# Nanobody mutations against a Rhodobacterales universal stress protein

The nanobody covers a mixed surface on this universal stress protein from Rhodobacterales: an acidic loop, a short stretch of strand, and a run of loop and helix with exposed hydrophobic side chains.

Target sequence: MYSNILVPIALDNEDDRTPQALNIAKTLAADGATITLLHVVEAVPSYAISYISSDILDATRKGIESEMARLAAENGANSVVIEGHAGRSILDYAEEQGNDLIVIASHRPGMQTLLLGSTATHVVRHALCSVHVLR

Starting nanobody: QVQLQESGGGVVGPGGSLRLACAFSGREPRMMVLAWFRQTPGEERDFVAAISGVPKVSSYGDFVEGRFTITRDNAKNTVNLQMNFLKPEDTADYYCAALNLRALAFSSLYWGQGTQVTVSS

Structure prediction before any mutation:
Amino acid sequence: MYSNILVPIALDNEDDRTPQALNIAKTLAADGATITLLHVVEAVPSYAISYISSDILDATRKGIESEMARLAAENGANSVVIEGHAGRSILDYAEEQGNDLIVIASHRPGMQTLLLGSTATHVVRHALCSVHVLR
Amino acid sequence: QVQLQESGGGVVGPGGSLRLACAFSGREPRMMVLAWFRQTPGEERDFVAAISGVPKVSSYGDFVEGRFTITRDNAKNTVNLQMNFLKPEDTADYYCAALNLRALAFSSLYWGQGTQVTVSS
């Protein structure tokens, strides 16, 4: 069905839908399709910069990269970590890499089931490829 | 949600030692920067120490001068601050903090309730 699938993931305490997103990606994948897990590292807020050394931030980035690589290996997928605004970075990556499907979870701390998270909303509104939103 | 609870504060003489502990919760604490800050009444919080997850890299405020060591135990979900050669100017409330840098969620600093350290003759 799809040959180049992008799965953005959040790696936080409140996002446990990565297995579901991977199942959807694998179900919709054509034979020989590529599945890529993507994590976007958001910029450090200005209020934190004066306290945190660049060595600490680099180590945290490397820890994220290692965790992503582990998840990708367990699922026969590729992993990518980039820095930027989550929604824009997902869209730019998908366009540059020719992804034909994005599988994205609606990230909701709390009980508001009528609203998509800001990242999912941005991706749905602006993607040039198919988007599957996991609710 | 990240929750933090400090312990180990108390009263000690100059040159003495204390070990502060902070228990934290979180699904992926290895992705967080964990830190200690301190505050004296009427002043802003001062940075004491921070440590990344995996790999572990630590940094310290200038006033520490090699006297304190931050460590973390990811299996026990704790971060510790070993404080040696304590001086009266180290008297403060000490706070555990966590910073979450993951995408699809906003980064923030989470704070514990604090534990008092008093260094007196």

All structures and binding outcomes here are computed predictions, not measurements. Numbering is sequential along each chain rather than by an antibody scheme, and residues belong to the binder unless marked as the target's.

Each variant is built on the reference, the best design so far, beginning with the starting nanobody. Mutations carry forward only when a variant becomes the reference.

## M31K, A50I, A103N, L109F

M31 in CDR1 rests on target I64 and E67, and A50 in CDR2 grazes target I56. In CDR3, the A103 backbone hydrogen-bonds to target H39 and V40, while L109 meets target Y47.

In predicted binding, this variant is a step backward from the reference. No reliable pose emerges, but a charged lysine may suit target I64 less well than methionine does.

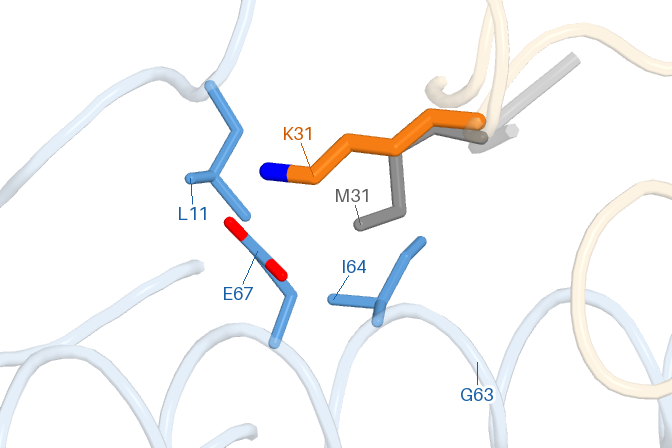
M31K overlaid on the reference pose near target I64 and E67, with the old side chain gray, the new one orange and target residues blue. The close-ups each come from a single predicted structure, whose polar contacts are dashed; only those that persist from model to model count as bonds in the text.

## V57N, S58I, S59M, S108W

V57 in CDR2 lies against target D55, I56 and A59. S58 and S59 skim target I56, and S108 in CDR3 skims target Y47.

Upon these mutations, the complex is predicted to form less readily. Its geometry is uncertain, though polar asparagine could spoil valine's hydrophobic contact with the helix.

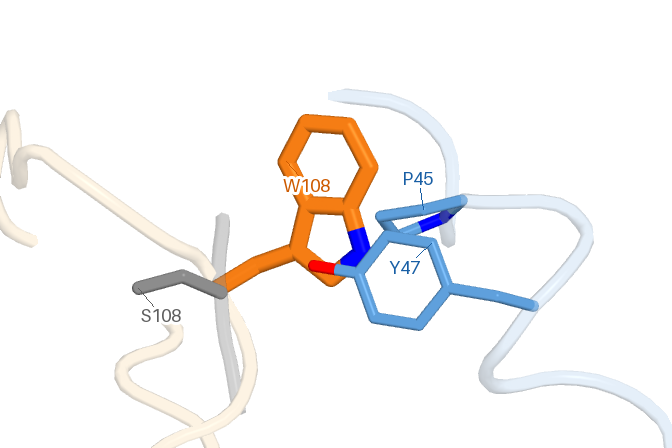
S108W overlaid on the reference pose near target P45 and Y47.

## M31R, S52L, A103I, L109I

M31 contacts target I64 and E67, S52 in CDR2 target I56, A103 the target strand, and L109 target Y47.

With these mutations in place, computed binding falls. The binder cannot be placed reliably, and a positive charge at position 31 is again one possible cause.

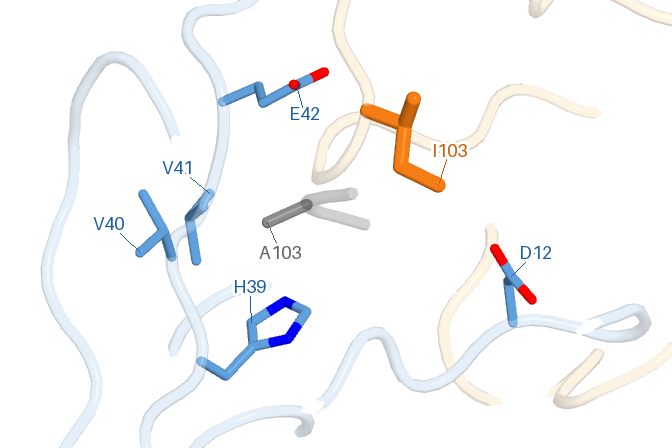
A103I overlaid on the reference pose near target H39, V40 and E42.

## S52F, S59Q, L99I, S107M

S52 sits against target I56, which S59 only brushes. In CDR3, L99 meets target A48 and S107 meets target P45.

The mutations leave the modelled hold on the target looser. There is no dependable pose, but phenylalanine may crowd the helix where serine fits.

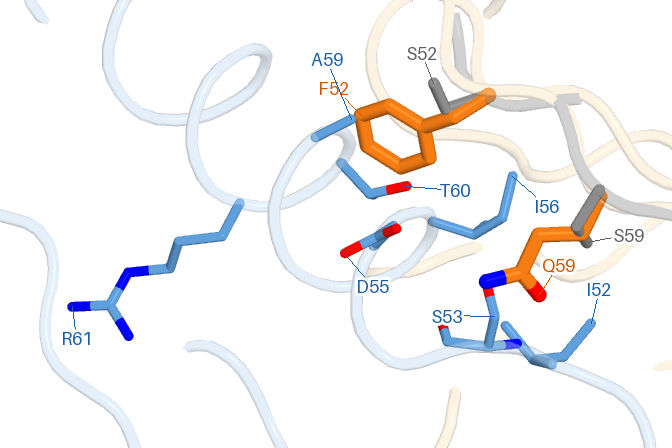
S52F and S59Q overlaid on the reference pose near target S53, I56 and T60.

## R30H, P55L, S107F, L109Q

R30 in CDR1 forms a salt bridge with target E67 but lies near the like charge of target R70. P55 in CDR2 grazes target A59 and G63, while S107 and L109 touch target P45 and Y47, respectively.

This set is worth a look because it hardly moves predicted binding. H30 loses the bridge and Q109 leaves the surface, while L55 reaches target A59 and K62, and F107 reaches target Y47 and A48. Gains and losses plausibly cancel, and the reference stays.

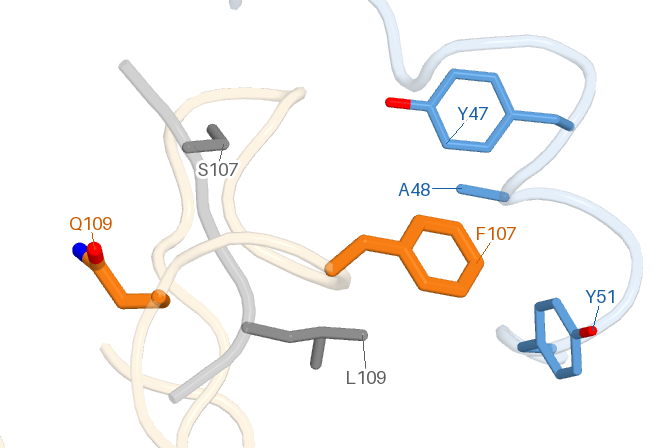
S107F and L109Q near target Y47, A48 and Y51, with the old binder overlaid on the new pose.

## M31H, S59Y, L101M, F106R

M31 lies on target I64 and E67, and S59 skims target S53 and I56. In CDR3, L101 meets target T60 and F106 brushes target E42.

Carrying these mutations, the nanobody is expected to bind more weakly than the reference. Without a trustworthy pose, contacts cannot explain why.

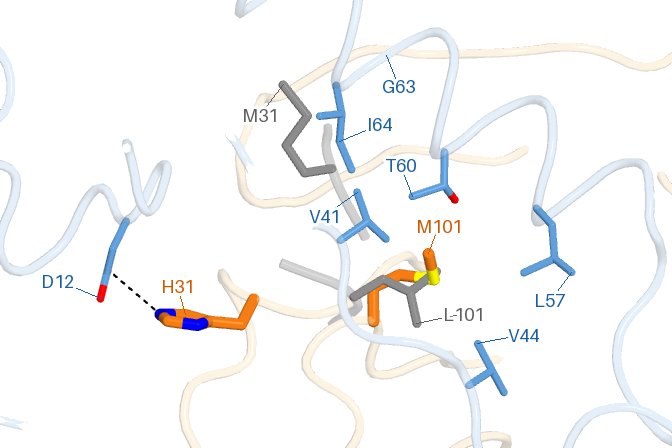
L101M and M31H near target V44, L57, T60 and I64.

## E28R, V33L, P55I, L104I

In CDR1, E28 grazes target L11 and N13, and V33 rests on target I56. P55 skims the helix, while L104 in CDR3 contacts target I9, A10 and T119.

For computed binding, this is a step down from the reference. The pose is unresolved, and no single mutation can be blamed.

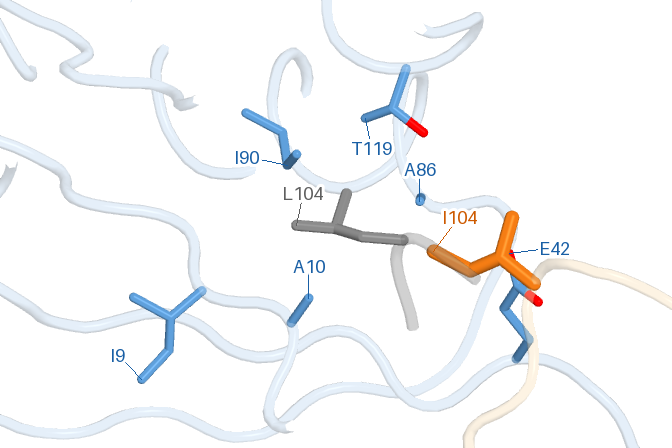
L104I overlaid on the reference pose near target I9, A10 and T119.

## E28Y, L99F

E28 has only glancing contact with target L11 and N13, and L99 sits against target A48.

Upon these mutations, the complex is predicted to form far more readily, and the variant becomes the reference. Y28 lies against target N13 and hydrogen-bonds to it through the backbone, while F99 spans target A48 and I52. G26, R27 and R30 also gain polar contacts with the acidic loop. Removing a negative charge near that loop and extending hydrophobic contact may both help, although neither mutation is tested alone.

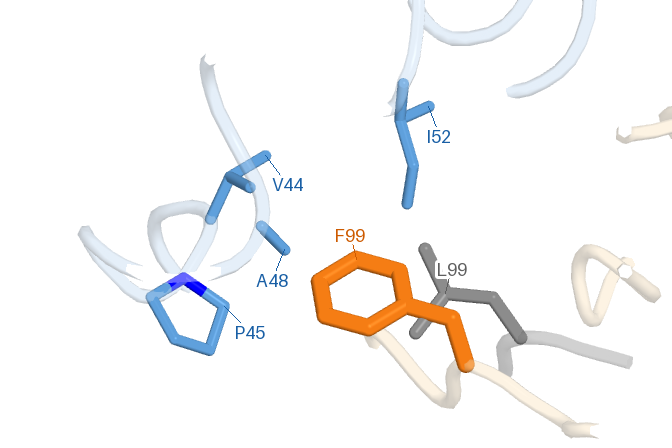
L99F near target V44, P45, A48 and I52.

## P29E, V33A, S52V, S58V

P29 in CDR1 brushes target L11 and D12. V33 rests on target I56, which S52 and S58 touch lightly.

With these mutations in place, predicted binding falls sharply. No reliable pose is available, but the acidic loop may repel glutamate, and alanine would cover less of target I56.

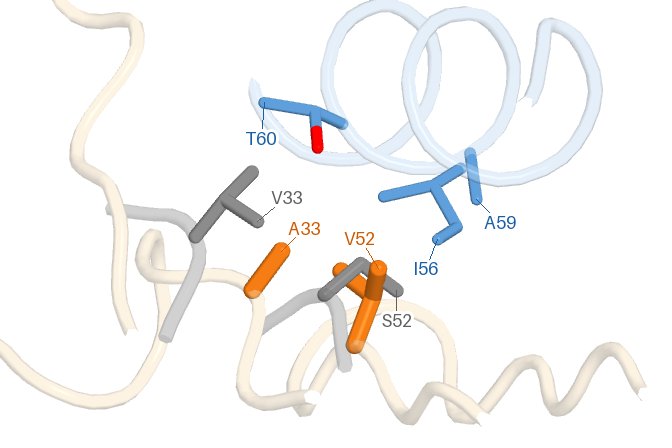
S52V and V33A near target I56, A59 and T60.

## G26V, Y28T, L104Y, S108G

In CDR1, G26 and Y28 hydrogen-bond to target N13 through their backbones. L104 meets target T119, and S108 skims target Y47.

These mutations leave the computed hold much looser. The arrangement is uncertain, though two beta-branched residues might distort the CDR1 backbone that engages target N13.

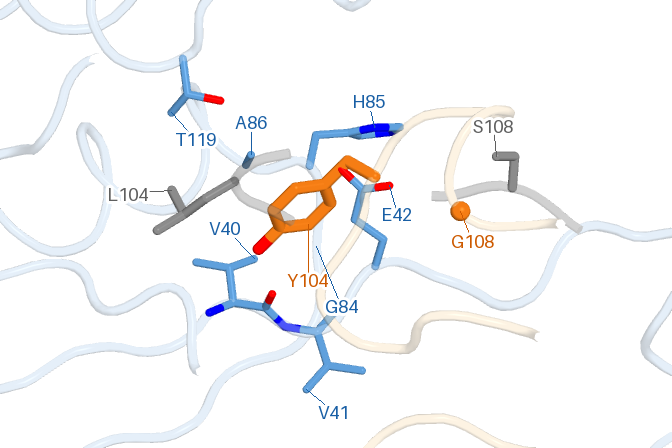
L104Y and S108G overlaid on the reference pose near target E42, A86 and T119.

## P29A, R30G, R102G, F106R

P29 grazes the acidic loop. R30 hydrogen-bonds to that loop and pairs with target E67, close to target R70. R102 in CDR3 pairs with target D12 and touches target H39, while F106 has no stable contact.

This set merits attention because it improves predicted binding, and it becomes the reference. The pose shifts: R106 forms a salt bridge with target E14, R27 switches from target D12 to target D16, and the A29 backbone bonds to target N13. The glycines touch little, but their flexibility may let the loops resettle. F106R also appears in an earlier, weaker variant, so it is no guarantee of a gain.

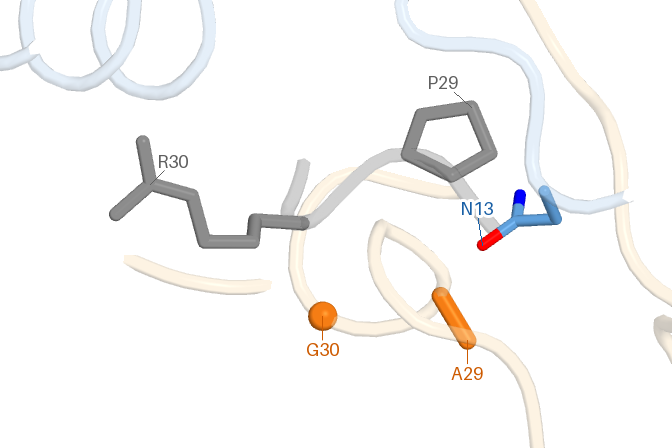
R30G and P29A near target N13, with the old binder overlaid on the new pose.

## G26S, Y28F, V57Y, L101Y

G26 brushes target N13, and Y28 hydrogen-bonds to target N13 and D16. V57 lies on the helix. L101 contacts target L57 and T60 and shares a backbone bond with target E42.

Carrying these mutations, the nanobody is expected to be a far weaker binder. No pose is dependable, but phenylalanine lacks the hydroxyl for bonding to target D16, and the new tyrosines may be too bulky.

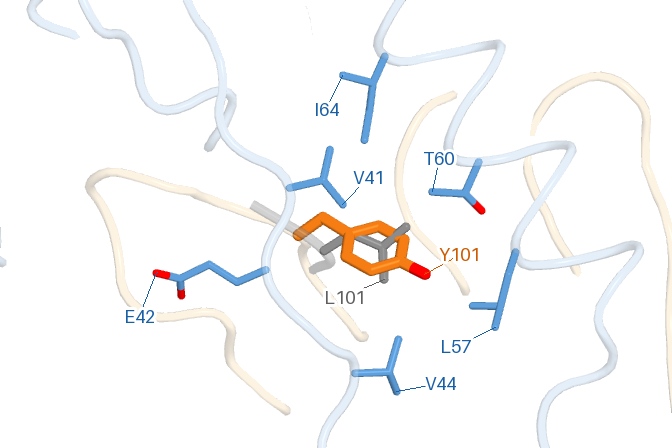
L101Y near target E42, L57, T60 and I64.

## M31L, A103L, A105P, S108Y

M31 contacts target L11, G63, I64 and E67, and A103 lies against target V40, E42 and A86. Further along CDR3, A105 grazes target A10 and D12, while S108 has no lasting partner.

In predicted binding, this variant improves on the reference and replaces it. L31 keeps the helix contacts, L103 bridges target L11 and I64, and Y108 covers target V44, P45 and A48. P105 makes no stable contact. Added hydrophobic burial probably outweighs the loss of L101's backbone bond.

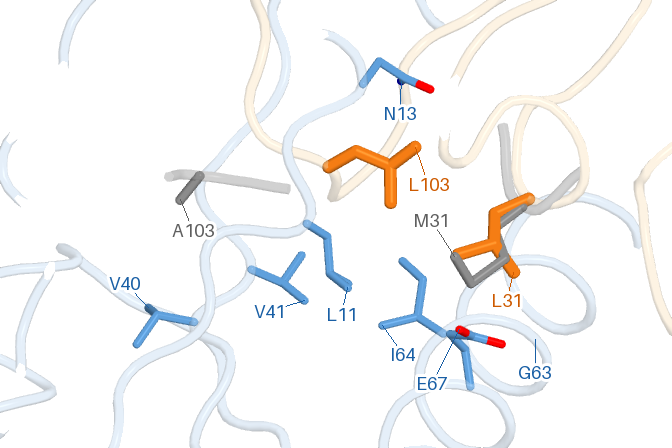
M31L and A103L near target L11, G63, I64 and E67.

## A29S, V54T, P55G, L109V

The A29 backbone bonds to target N13. In CDR2, V54 skims the helix and P55 rests on target A59. L109 now has no consistent contact.

The mutations leave the modelled hold looser than the reference's. V109 reaches target Y47, but S29 only grazes target N13, T54 and G55 lose touch, and V57 slips off target A59. Replacing rigid proline with glycine may slacken CDR2.

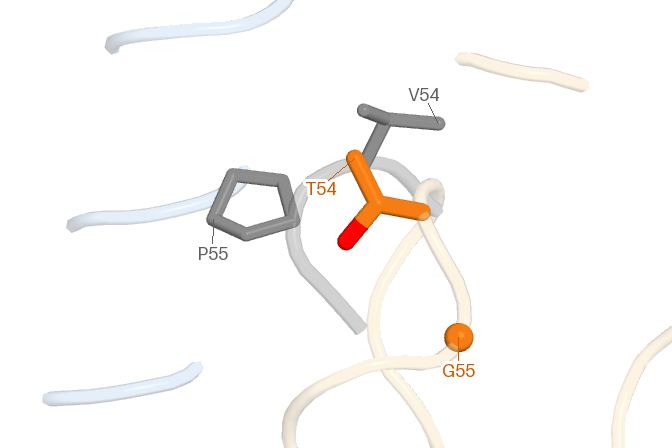
P55G and V54T, with the old binder overlaid on the new pose and no target residue close enough to draw.

## A29Y, L31A, S59K, R106H

A29 bonds to target N13, L31 covers target G63, I64 and E67, and S59 skims target S53 and I56. R106 forms a salt bridge with target D12 and touches target E14.

This set is instructive because it impairs predicted binding. The Y29 backbone bonds to target E67 instead, A31 retains only target I64, K59 stays peripheral and H106 disengages. Histidine, being shorter and mostly neutral, probably cannot replace arginine at the acidic loop.

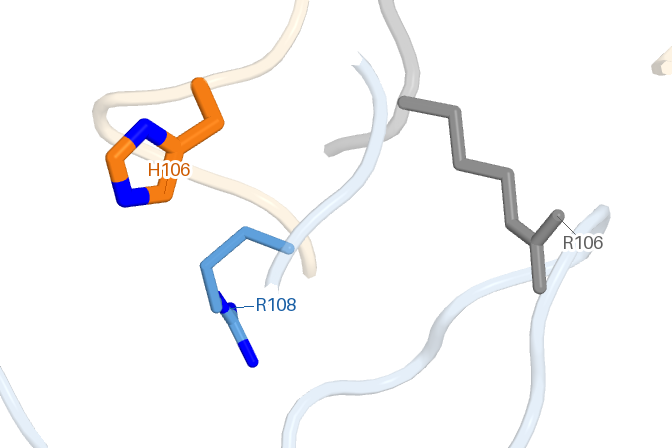
R106H near target R108, with the old binder overlaid on the new pose.

## A29S, L34I, L104S, L109V

A29 bonds to target N13, and L104 contacts target A10 and D12, with a backbone bond to the former. Neither L34 in CDR1 nor L109 has a stable partner.

Carrying these mutations, the nanobody is predicted to bind more strongly and becomes the reference. S29 keeps the bond to target N13, S104 touches target D12, and L103 gains a backbone bond with target L11. I34 and V109 stay off the interface. Since A29S and L109V also occur in a weaker variant, L104S or L34I may be helping indirectly through loop shape.

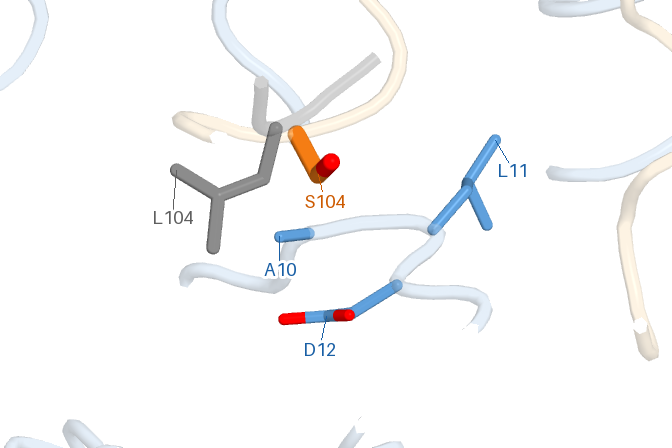
L104S near target A10, L11 and D12.

## G26D, A50I, L101V, S104G

G26 brushes target N13, A50 grazes target I52 and I56, and L101 lightly touches the hydrophobic surface. S104 sits against target D12.

In computed binding, this is a large step backward. D26 hydrogen-bonds to target N13 and I50 presses on target I52 and I56, while V101 remains marginal. However, G104 leaves target D12, and S29 loses its bond to target N13. Those losses, plus a negative charge beside the acidic loop, may outweigh the new contacts.

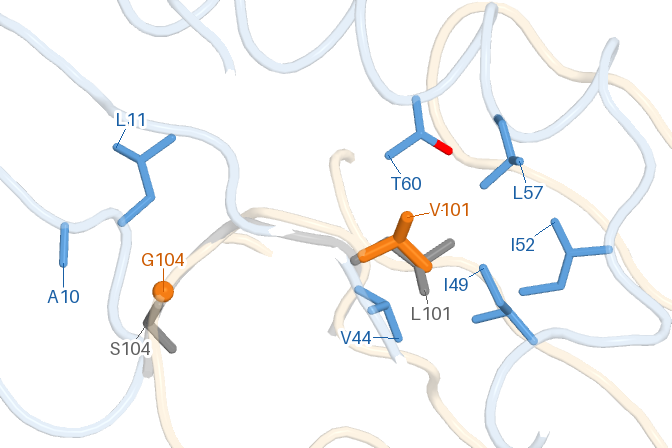
L101V and S104G near target A10, V44, I52 and L57.

## L31Y, G102V, L103Y, Y108L

L31 meets target G63 and E67, and the G102 backbone bonds to target H39. L103 bridges target L11 and I64, while Y108 covers target V44, P45 and A48.

Upon these mutations, the complex is predicted to form far less readily. Y31 and V102 both reach target L11, but Y103 makes only glancing contacts and L108 disengages. The bulkier residues may compete for the space that L103 fills in the reference.

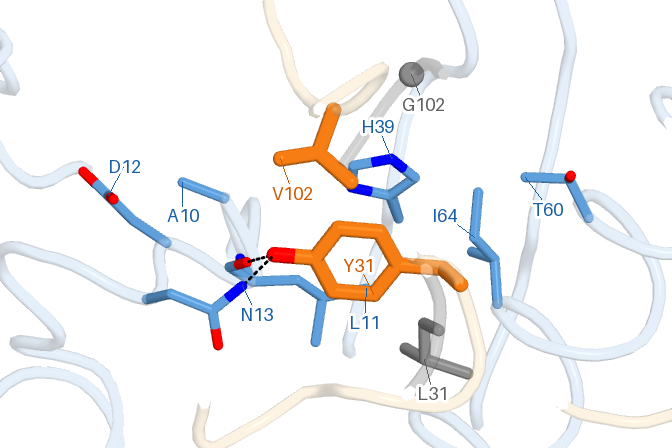
L31Y and G102V near target L11, N13, H39 and I64.

## The resulting design

The best design overall is the variant that adds A29S, L34I, L104S and L109V. It has a confidently modelled interface and is predicted to bind far better than the starting nanobody. Relative to the start, it carries E28Y, P29S, R30G, M31L, L34I, L99F, R102G, A103L, L104S, A105P, F106R, S108Y and L109V.

Final sequence: QVQLQESGGGVVGPGGSLRLACAFSGRYSGLMVIAWFRQTPGEERDFVAAISGVPKVSSYGDFVEGRFTITRDNAKNTVNLQMNFLKPEDTADYYCAAFNLGLSPRSYVYWGQGTQVTVSS

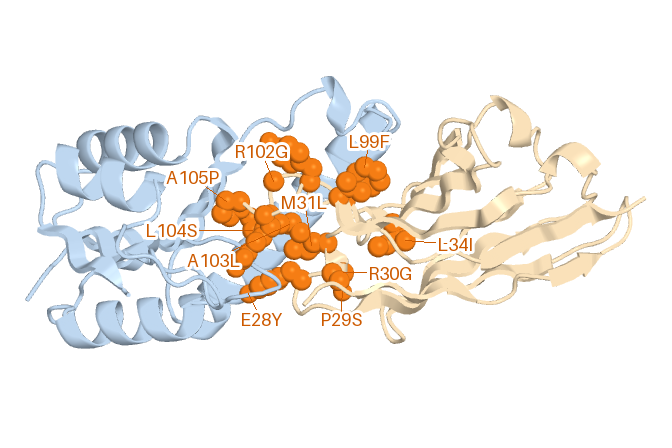
The whole final complex, with the target pale blue, the binder pale orange and side chains that differ from the start as orange spheres.

## What this target wants from a binder

At the acidic loop, the predictions favor positive charge and hydrogen bonding. R27 pairs with target D16, and R106 with target D12 and E14. Y28 offers both a ring and a hydroxyl, and the backbone of positions 27 to 29 engages target N13.

On the hydrophobic surface, they favor aromatics at the loop and aliphatic side chains along the helix. F37 and F47 meet target Y51, F99 meets target I52, and Y108 covers target V44, P45 and A48. L31, V33, P55 and V57 line the helix, while L103, flanked by small G102 and S104, links target L11 and I64.

The predictions disfavor acidic residues at positions 26, 28 and 29, charged or aromatic residues at 31, larger side chains at 52, and loss of Y28 or R106. Because every variant combines mutations, these preferences are inferences from groups of changes.